# Side-chain swaps in a minibinder against NrdR

The target is the ATP-cone domain of the transcriptional repressor NrdR from Oceanobacillus iheyensis.

Target sequence: LIVVKKDGVRQEFSREKLMRGLIRACEKRPVALETIESIALEVEKKLRNAGNPEVSSNSIGEMVMELLSKVDEVSYVRFASVYRQFKDITV

Starting binder sequence: MSRAMREVLSLVEQVKNEDDDDKKIRFLIQAFNFTLQFEADNPDKIEEGRAAMLLFIETANRYL

Computed backbone of the complex, before any changes:
């Protein structure tokens, strides 16, 4: 599964990098590690079930923001600011 | 100044002047959602959308 960034850079999808970005966004927030793991697994599951060998980093960011908005609003805003600034948080 | 920038600046001022963290978050969410909608509705106004989004990012980084 390959992540295509806006600049065309291609990188292998990494659940570990996604986890790091989520942990950072949820720092000092009442979000259990199990919840963060569930979000990362759900994103990976959706990407692999779509059957496309390549995904845009934008699609990953949008999935994460949707899931986080249901969990913790501060974490959602924090992730959104990082996602819009760098678009690299998952890689 | 564009209407988009005026709207985001107004929300940013509300964040700066608000003491209640929950209300600050609501204003930040409004700013982000407005900027996303502006980008979707006005793809030909790239620089205005970028400026508004950068203001949101700066505000979120400062007050979160």
């Amino acid at each position: 599964l390959i992540v295509v960034k806006k600049d065309g850079v291609r990188q292998e999808f990494s659940r570990e990098k996604l986890m790091r970005g989520l942990i950072r966004a949820c720092e000092k927030r009442p979000v259990a590690l199990e919840t963060i793991e569930s979000i990362a697994l759900e994103v990976e599951k959706k990407l692999r079930n779509a059957g496309n060998p390549e995904v845009s980093s934008n699609s990953i960011g949008e999935m994460v923001m949707e899931l986080l908005s249901k969990v913790d609003e501060v974490s959602y805003v924090r992730f959104a600011s990082v996602y819009r600034q760098f678009k690299d948080i998952t890689v | 100044m564009s209407r988009a920038m005026r709207e985001v600046l107004s929300l940013v001022e509300q964040v700066k002047n608000e003491d209640d963290d929950d209300k600050k978050i609501r204003f930040l969410i409004q700013a982000f959602n407005f900027t996303l909608q502006f980008e979707a509705d006005n793809p030909d106004k790239i620089e205005e959308g970028r400026a508004a989004m950068l203001l949101f990012i700066e505000t979120a980084n400062r007050y979160l």

All structures and binding outcomes described here are computed by a model, and none is measured.

## Trial 1: A60S

The starting design is the first running best. Its Ala60, in helix 3, grazes the target's Val77 and Ser81, and a swap to serine adds a hydroxyl there.

The A60S change seems to hurt predicted binding, so Ala60 stays. The variant cannot be placed reliably on the target, but one possible reason is that a hydroxyl beside a valine gives up water without finding a good partner.

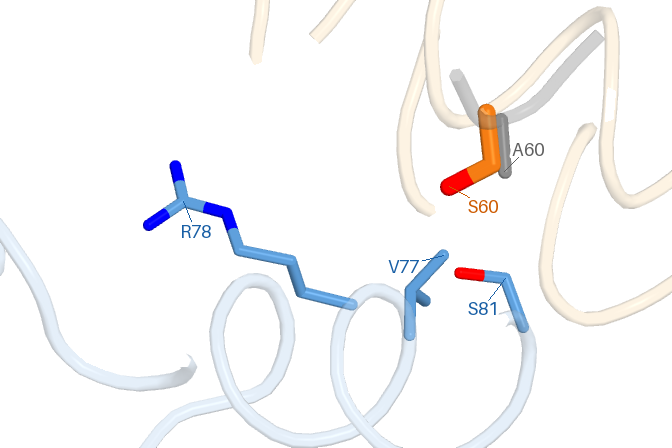
The A60S swap, with the old side chain in gray, the new one in orange, and target residues Val77, Arg78 and Ser81 in blue. The close-ups each come from a single predicted structure, whose polar contacts are dashed; the text goes by what most predictions agree on, which may be fewer bonds.

## Trial 2: I25A/E39Q

Both swaps lie in binder helix 2. Ile25, which rests against the target's Glu73 and Val74, shrinks to alanine. Glu39, which forms a salt bridge with the target's Arg84, becomes a neutral glutamine.

The modelled interaction between the target and the I25A/E39Q variant benefits greatly, and this becomes the running best. Ala25 keeps both neighbours, while Gln39 only brushes Arg84. The binder's Ile29 now reaches target Tyr76, and its Asp22 pairs with target Arg29, though close to the like-charged Asp72. A smaller residue at 25 may let the helix settle closer, but this trial alone cannot divide the credit.

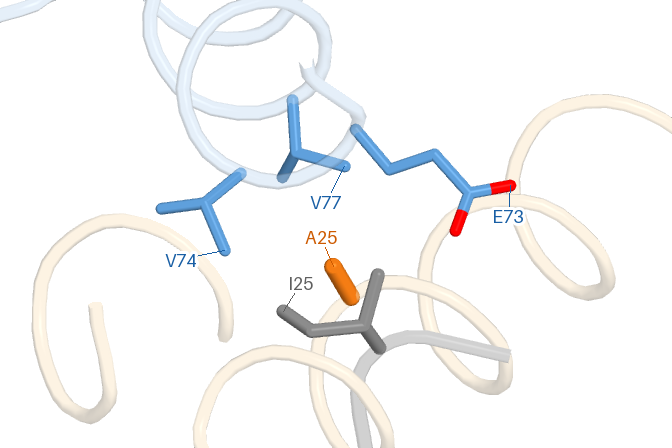
The I25A swap beside target residues Glu73, Val74 and Val77.

## Trial 3: D22H

Histidine replaces Asp22 in helix 2, which is attracted by the target's Arg29 and sits near its negative Asp72.

Swap in D22H and the design ends up a weaker predicted binder, so Asp22 is kept. His22 makes only glancing contact with target Glu73 and Val74. The salt bridge is probably worth more than the relief from a nearby like charge.

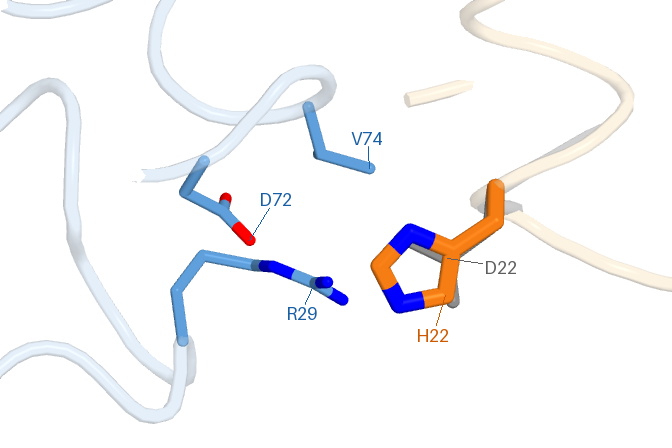
The D22H swap with target residues Arg29, Asp72 and Val74.

## Trial 4: I29E/M53Q

Ile29 in helix 2, nestled against the target's Glu73, Tyr76 and Val77, becomes glutamate. Met53 in helix 3, lying along the target's Arg84, becomes glutamine.

In the I29E/M53Q variant, the binder's computed hold on the target is far weaker, and neither swap is kept. No dependable bound arrangement emerges. Both swaps make nonpolar contact surface polar, and Glu29 would put a negative charge near Glu73, so either could contribute.

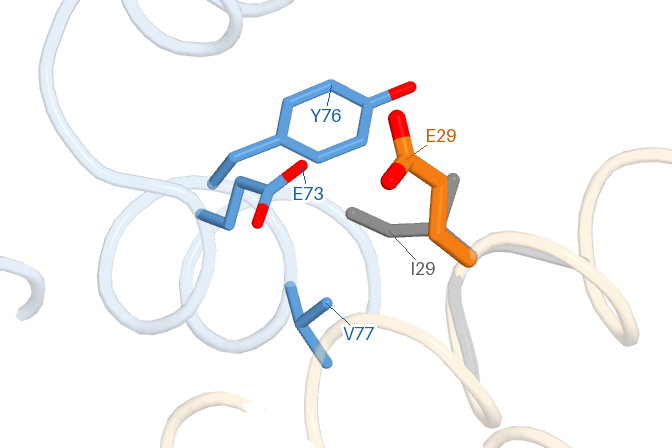
The I29E swap, laid onto the earlier design's pose, with target residues Glu73, Tyr76 and Val77.

## Trial 5: F32L

The ring of Phe32, in helix 2, contacts the target's Met65, Tyr76, Ala80 and Arg84. Leucine is also hydrophobic, but smaller.

With F32L, the predicted affinity of the binder for the target stays about where it was, and the running best retains Phe32. Leu32 touches only Tyr76, which suggests that the ring's extra reach adds little. A visible contact is not necessarily a valuable one.

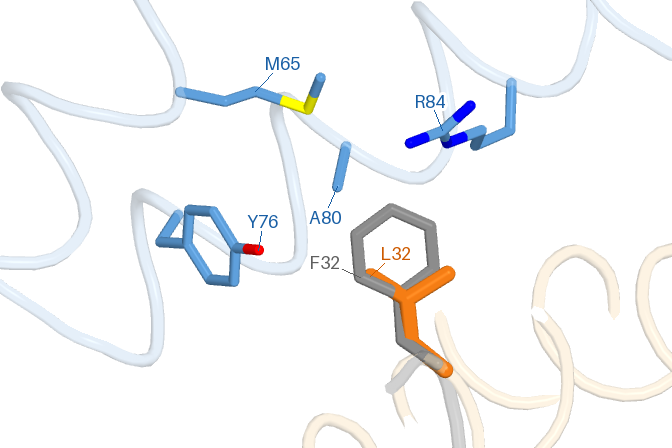
The F32L swap among target residues Met65, Tyr76, Ala80 and Arg84.

## Trial 6: A25L/F56H

Ala25, against the target's Glu73 and Val74, grows to leucine. Phe56 in helix 3, which covers the target's Val77, Ala80 and Ser81, becomes histidine.

The A25L/F56H change seems to hurt modelled binding badly and is dropped. The variant's position on the target is too uncertain for contacts to be read. Leucine may crowd a tight spot, and histidine may be too polar for the patch under Phe56, but the effects cannot be separated here.

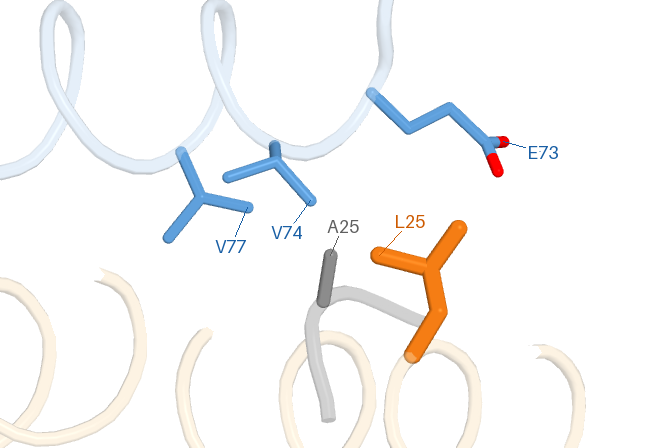
The A25L swap near target residues Glu73, Val74 and Val77.

## Trial 7: N61S

Asn61 in helix 3, which skims the target's Ser81 and Gln85, is shortened to serine.

The computed interaction between the target and the N61S variant is essentially unaffected, and Asn61 stays. Ser61 has no lasting contact with the target, so this edge position appears to contribute little.

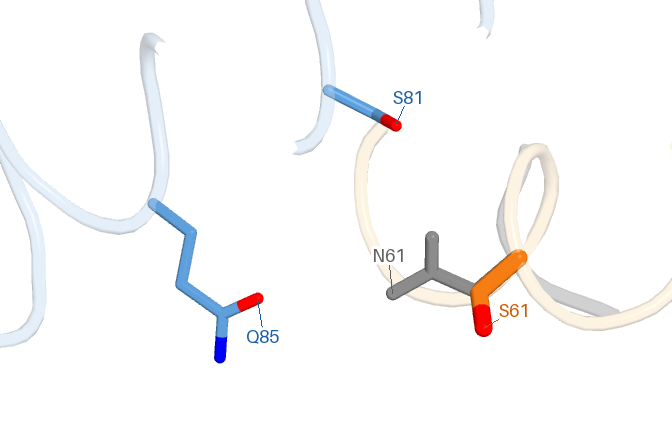
The N61S swap with target residues Ser81 and Gln85.

## Trial 8: A52G

Ala52 sits in helix 3 and has no consistent contact with the target. Glycine removes its methyl group.

Swap in A52G and the design is predicted to end up a stronger binder, making it the new running best. Gly52 does not engage the target either, so the contacts do not explain the gain. Since glycine usually destabilizes helices, this result is a poor basis for a general rule.

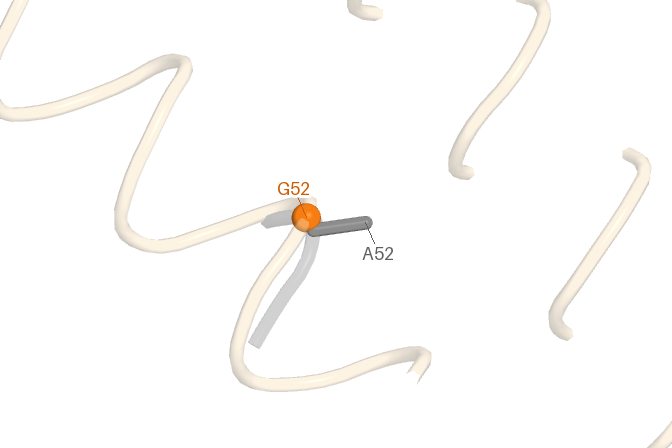
The A52G swap, with no target residue near enough to draw.

## Trial 9: F32Y/F56I

Phe32, now against the target's Met65, Ala80 and Arg84, gains a hydroxyl as tyrosine. Phe56, over the target's Val77, Ala80 and Ser81, becomes isoleucine.

In the F32Y/F56I variant, the binder's predicted hold is much weaker, so both phenylalanines remain. Neither new residue stays in touch with the target. The hydroxyl may be hard to bury, and isoleucine may fall short of the surface that the ring covers. Either could dislodge the other's contacts.

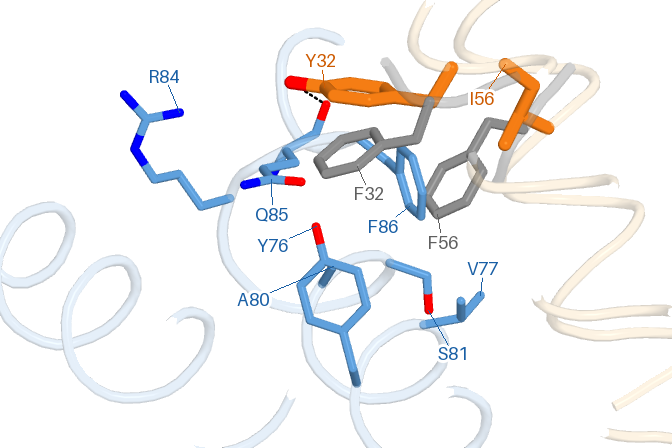
The F32Y/F56I swaps facing target residues that include Tyr76, Val77, Ala80, Ser81 and Arg84.

## Trial 10: M53K

Met53 lies against the target's Arg84 and Asp88. Lysine is similarly long and flexible, but ends in a positive charge.

With M53K, the expected affinity for the target falls steeply, and the swap is rejected. Lys53 does form a salt bridge with Asp88, but binder Phe32 loses target Met65 and Ala80, and binder Ile57 loses target Ser81. The new ion pair apparently cannot pay for the disturbed packing, and a positive charge near Arg84 may add to the cost.

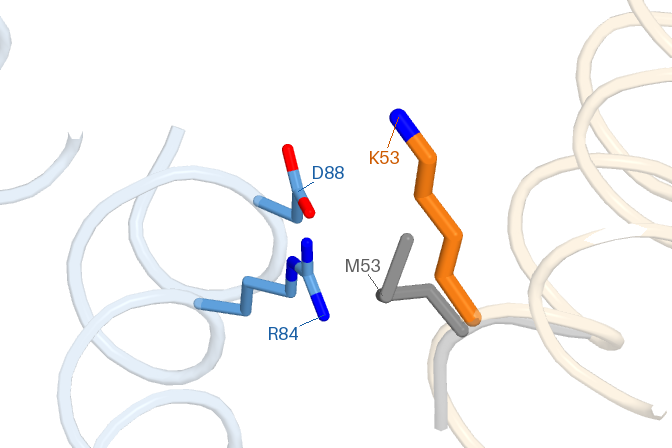
The M53K swap beside target residues Arg84 and Asp88.

## Trial 11: I29R/F32W

Arginine replaces Ile29, which meets the target's Glu73, Tyr76 and Val77. Tryptophan replaces Phe32, which meets the target's Met65, Ala80 and Arg84.

The I29R/F32W change seems to hurt predicted binding severely, and the running best stands. Trp32 keeps the same partners, but Arg29 of the binder retains only Tyr76, and the salt bridge from binder Arg26 to Glu73 disappears. That points toward position 29, although the bulk of tryptophan could also matter.

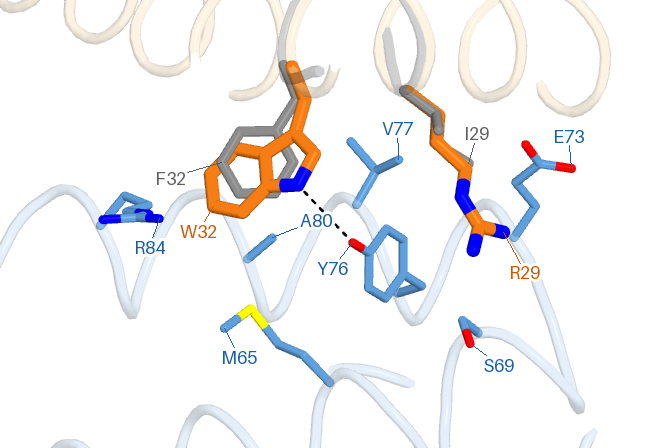
The I29R/F32W swaps with target residues including Met65, Glu73, Tyr76, Val77, Ala80 and Arg84.

## Trial 12: R26I/I29H

Arg26 in helix 2, the salt-bridge partner of the target's Glu73, becomes isoleucine. One turn along, Ile29, on the target's Glu73, Tyr76 and Val77, becomes histidine.

The modelled interaction between the target and the R26I/I29H variant suffers, so neither swap goes forward. Ile26 hardly reaches Glu73. His29 hydrogen bonds to Glu73 and rests against it and Tyr76, but leaves Val77. The hydrogen bond seems too little to replace both an ion pair and a hydrophobic contact.

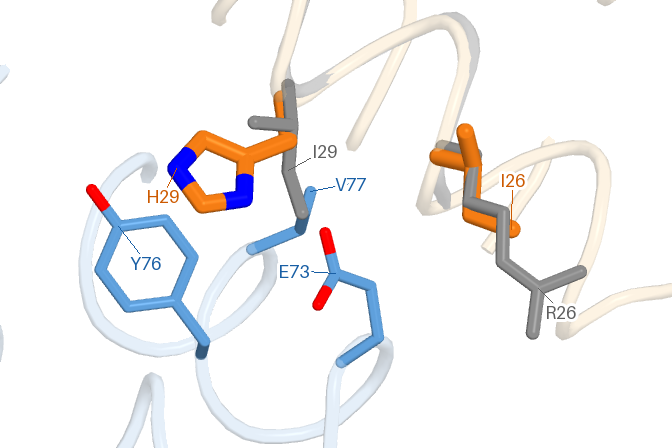
The R26I/I29H swaps next to target residues Glu73, Tyr76 and Val77.

## Trial 13: M53Q

Glutamine is now tried on its own in place of Met53, which leans on the target's Arg84 and Asp88.

Swap in M53Q and the computed result is a weaker binder, leaving Met53 in place. Gln53 just brushes Arg84, while binder Phe32 and Ile57 lose target Met65 and Ser81, respectively. Together with M53K, this suggests that the site prefers a nonpolar side chain. Even charged residues have carbon-rich stems for methionine to lie along.

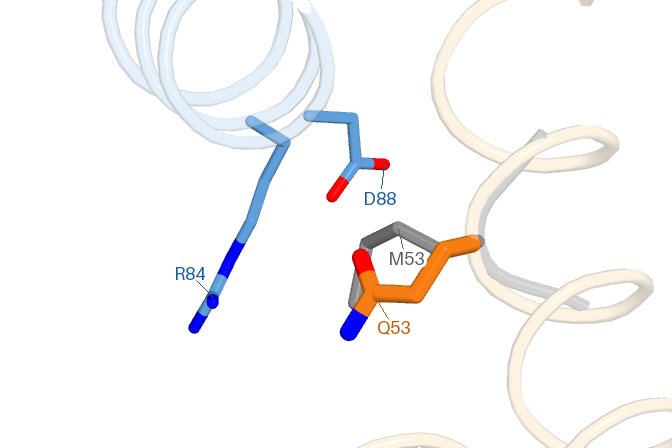
The M53Q swap beside target residues Arg84 and Asp88.

## Trial 14: A25G/Q39M

Ala25, against the target's Glu73 and Val74, becomes glycine. Gln39, in faint contact with the target's Arg84, becomes methionine.

In the A25G/Q39M variant, the binder's modelled hold is far weaker, and the pair is discarded. Gly25 merely grazes target Val77, and Met39 finds no regular partner. Losing the methyl group may remove useful packing and loosen helix 2, though Q39M may share the blame.

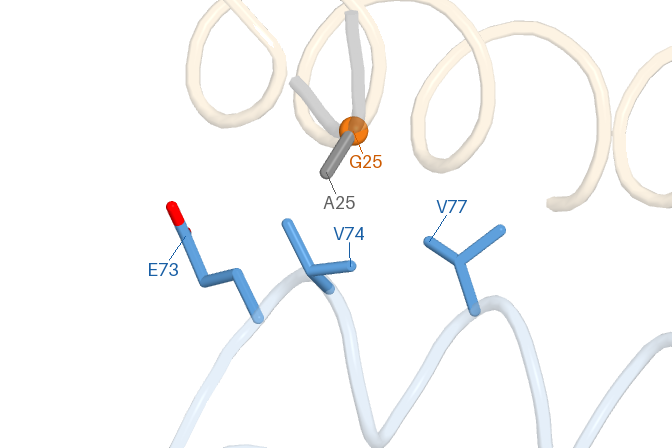
The A25G swap near target residues Glu73, Val74 and Val77.

## Trial 15: F56V

Phe56, spanning the target's Val77, Ala80 and Ser81, is cut down to valine.

With F56V, the predicted affinity falls sharply, so Phe56 stays. Val56 scarcely reaches Val77 and Ser81, and binder Phe32 loses target Met65. Being hydrophobic is evidently not enough here: the small Ala80 and Ser81 probably leave a hollow that takes a large side chain to fill.

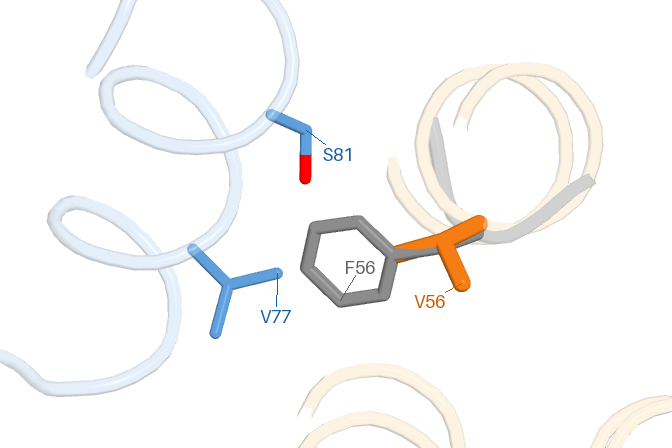
The F56V swap, with the old binder laid onto the new pose, beside target residues Val77 and Ser81.

## Trial 16: A25I

Ala25, tucked against the target's Glu73 and Val74, returns to the isoleucine of the starting design.

The A25I change seems to hurt computed binding greatly, and alanine is retained. Ile25 touches target Val77 as well as Glu73 and Val74, and binder Gln39 gains a hydrogen bond to target Arg84. However, binder Asp22 parts from target Arg29 and Asp72, and binder Leu28 leaves Val77. The larger side chain likely props this end of the helix away from the target. This isolated reversal supports I25A as a major source of the gain in trial 2.

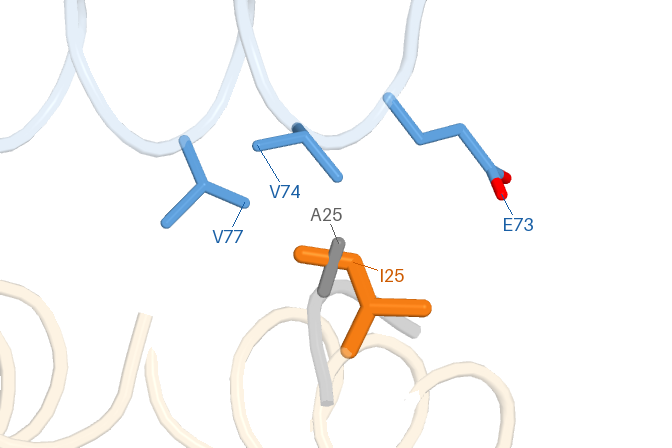
The A25I swap against target residues Glu73, Val74 and Val77.

## Trial 17: G52M

Gly52 in helix 3, which has no persistent target contact, takes on the long side chain of methionine.

The predicted interaction between the target and the G52M variant is about unchanged, and Gly52 stays. Met52 also finds no target partner, though binder Arg50 gains a hydrogen bond to the backbone of target Ile89. Because methionine does about as well as glycine, smallness is unlikely to explain the benefit of A52G.

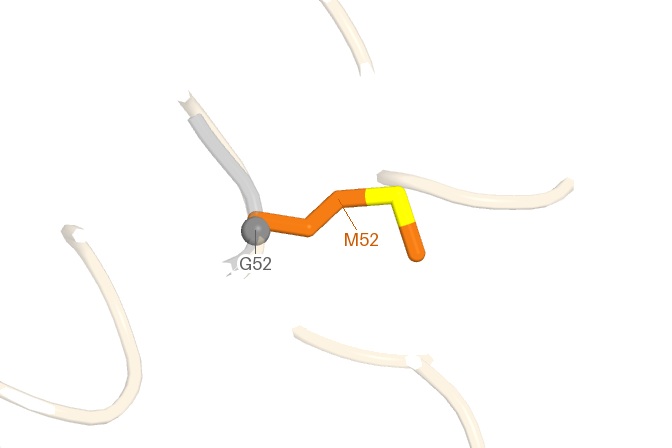
The G52M swap, with no target residue close enough to show.

## Trial 18: D22I/L28V

Asp22, paired with the target's Arg29 and near its Asp72, becomes isoleucine. Leu28 in helix 2, which rests on the target's Val77, shortens to valine.

Swap in D22I/L28V and the design is expected to bind more weakly, so neither swap is kept. Ile22 only skims target Arg29, Asp72, Glu73 and Val74. Val28 still meets Val77, but binder Phe56 no longer does. The lost salt bridge is a plausible cause, as with D22H, although the altered packing may contribute.

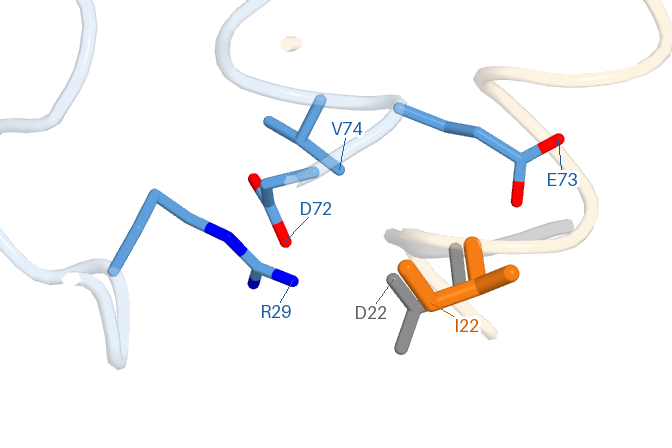
The D22I swap with target residues Arg29, Asp72, Glu73 and Val74.

## The final design

The best design overall is I25A/E39Q/A52G, carrying the swaps from trials 2 and 8. It is predicted to bind far better than the start, and its interface is modelled with confidence.

Final binder sequence: MSRAMREVLSLVEQVKNEDDDDKKARFLIQAFNFTLQFQADNPDKIEEGRAGMLLFIETANRYL

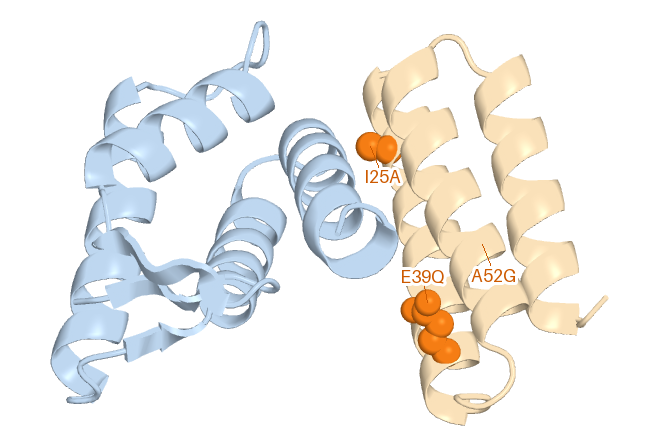
The whole final complex, with the target in pale blue, the binder in pale orange and the I25A/E39Q/A52G side chains as orange spheres.

## What this target wants from a binder

The predictions favor a hydrophobic face, built from binder helices 2 and 3, over the target's helical surface around Val74, Tyr76, Val77, Ala80 and Ser81. The clearest preferences are alanine at binder position 25, where space seems tight, a large ring at 56, and nonpolar methionine at 53 along target Arg84. Isoleucine also appears favored at 29, though it is only ever changed alongside another residue. Binder Leu28, Ile57 and Leu64 extend this face, but are not tested individually.

At the rim, the predictions favor complementary charges: binder Asp22 opposite target Arg29 and, less certainly, binder Arg26 opposite target Glu73. There is more freedom at position 32, which accepts leucine, and at 61, which accepts serine. At 52, glycine outperforms alanine and methionine roughly matches glycine, for reasons the contacts do not show.

The swaps to avoid, by these predictions, are those that add bulk at 25, shrink 56, remove the acid at 22, or put polar or charged groups at 53 and probably 29. In these models, a new salt bridge or hydrogen bond does not make up for disrupting the packing around it.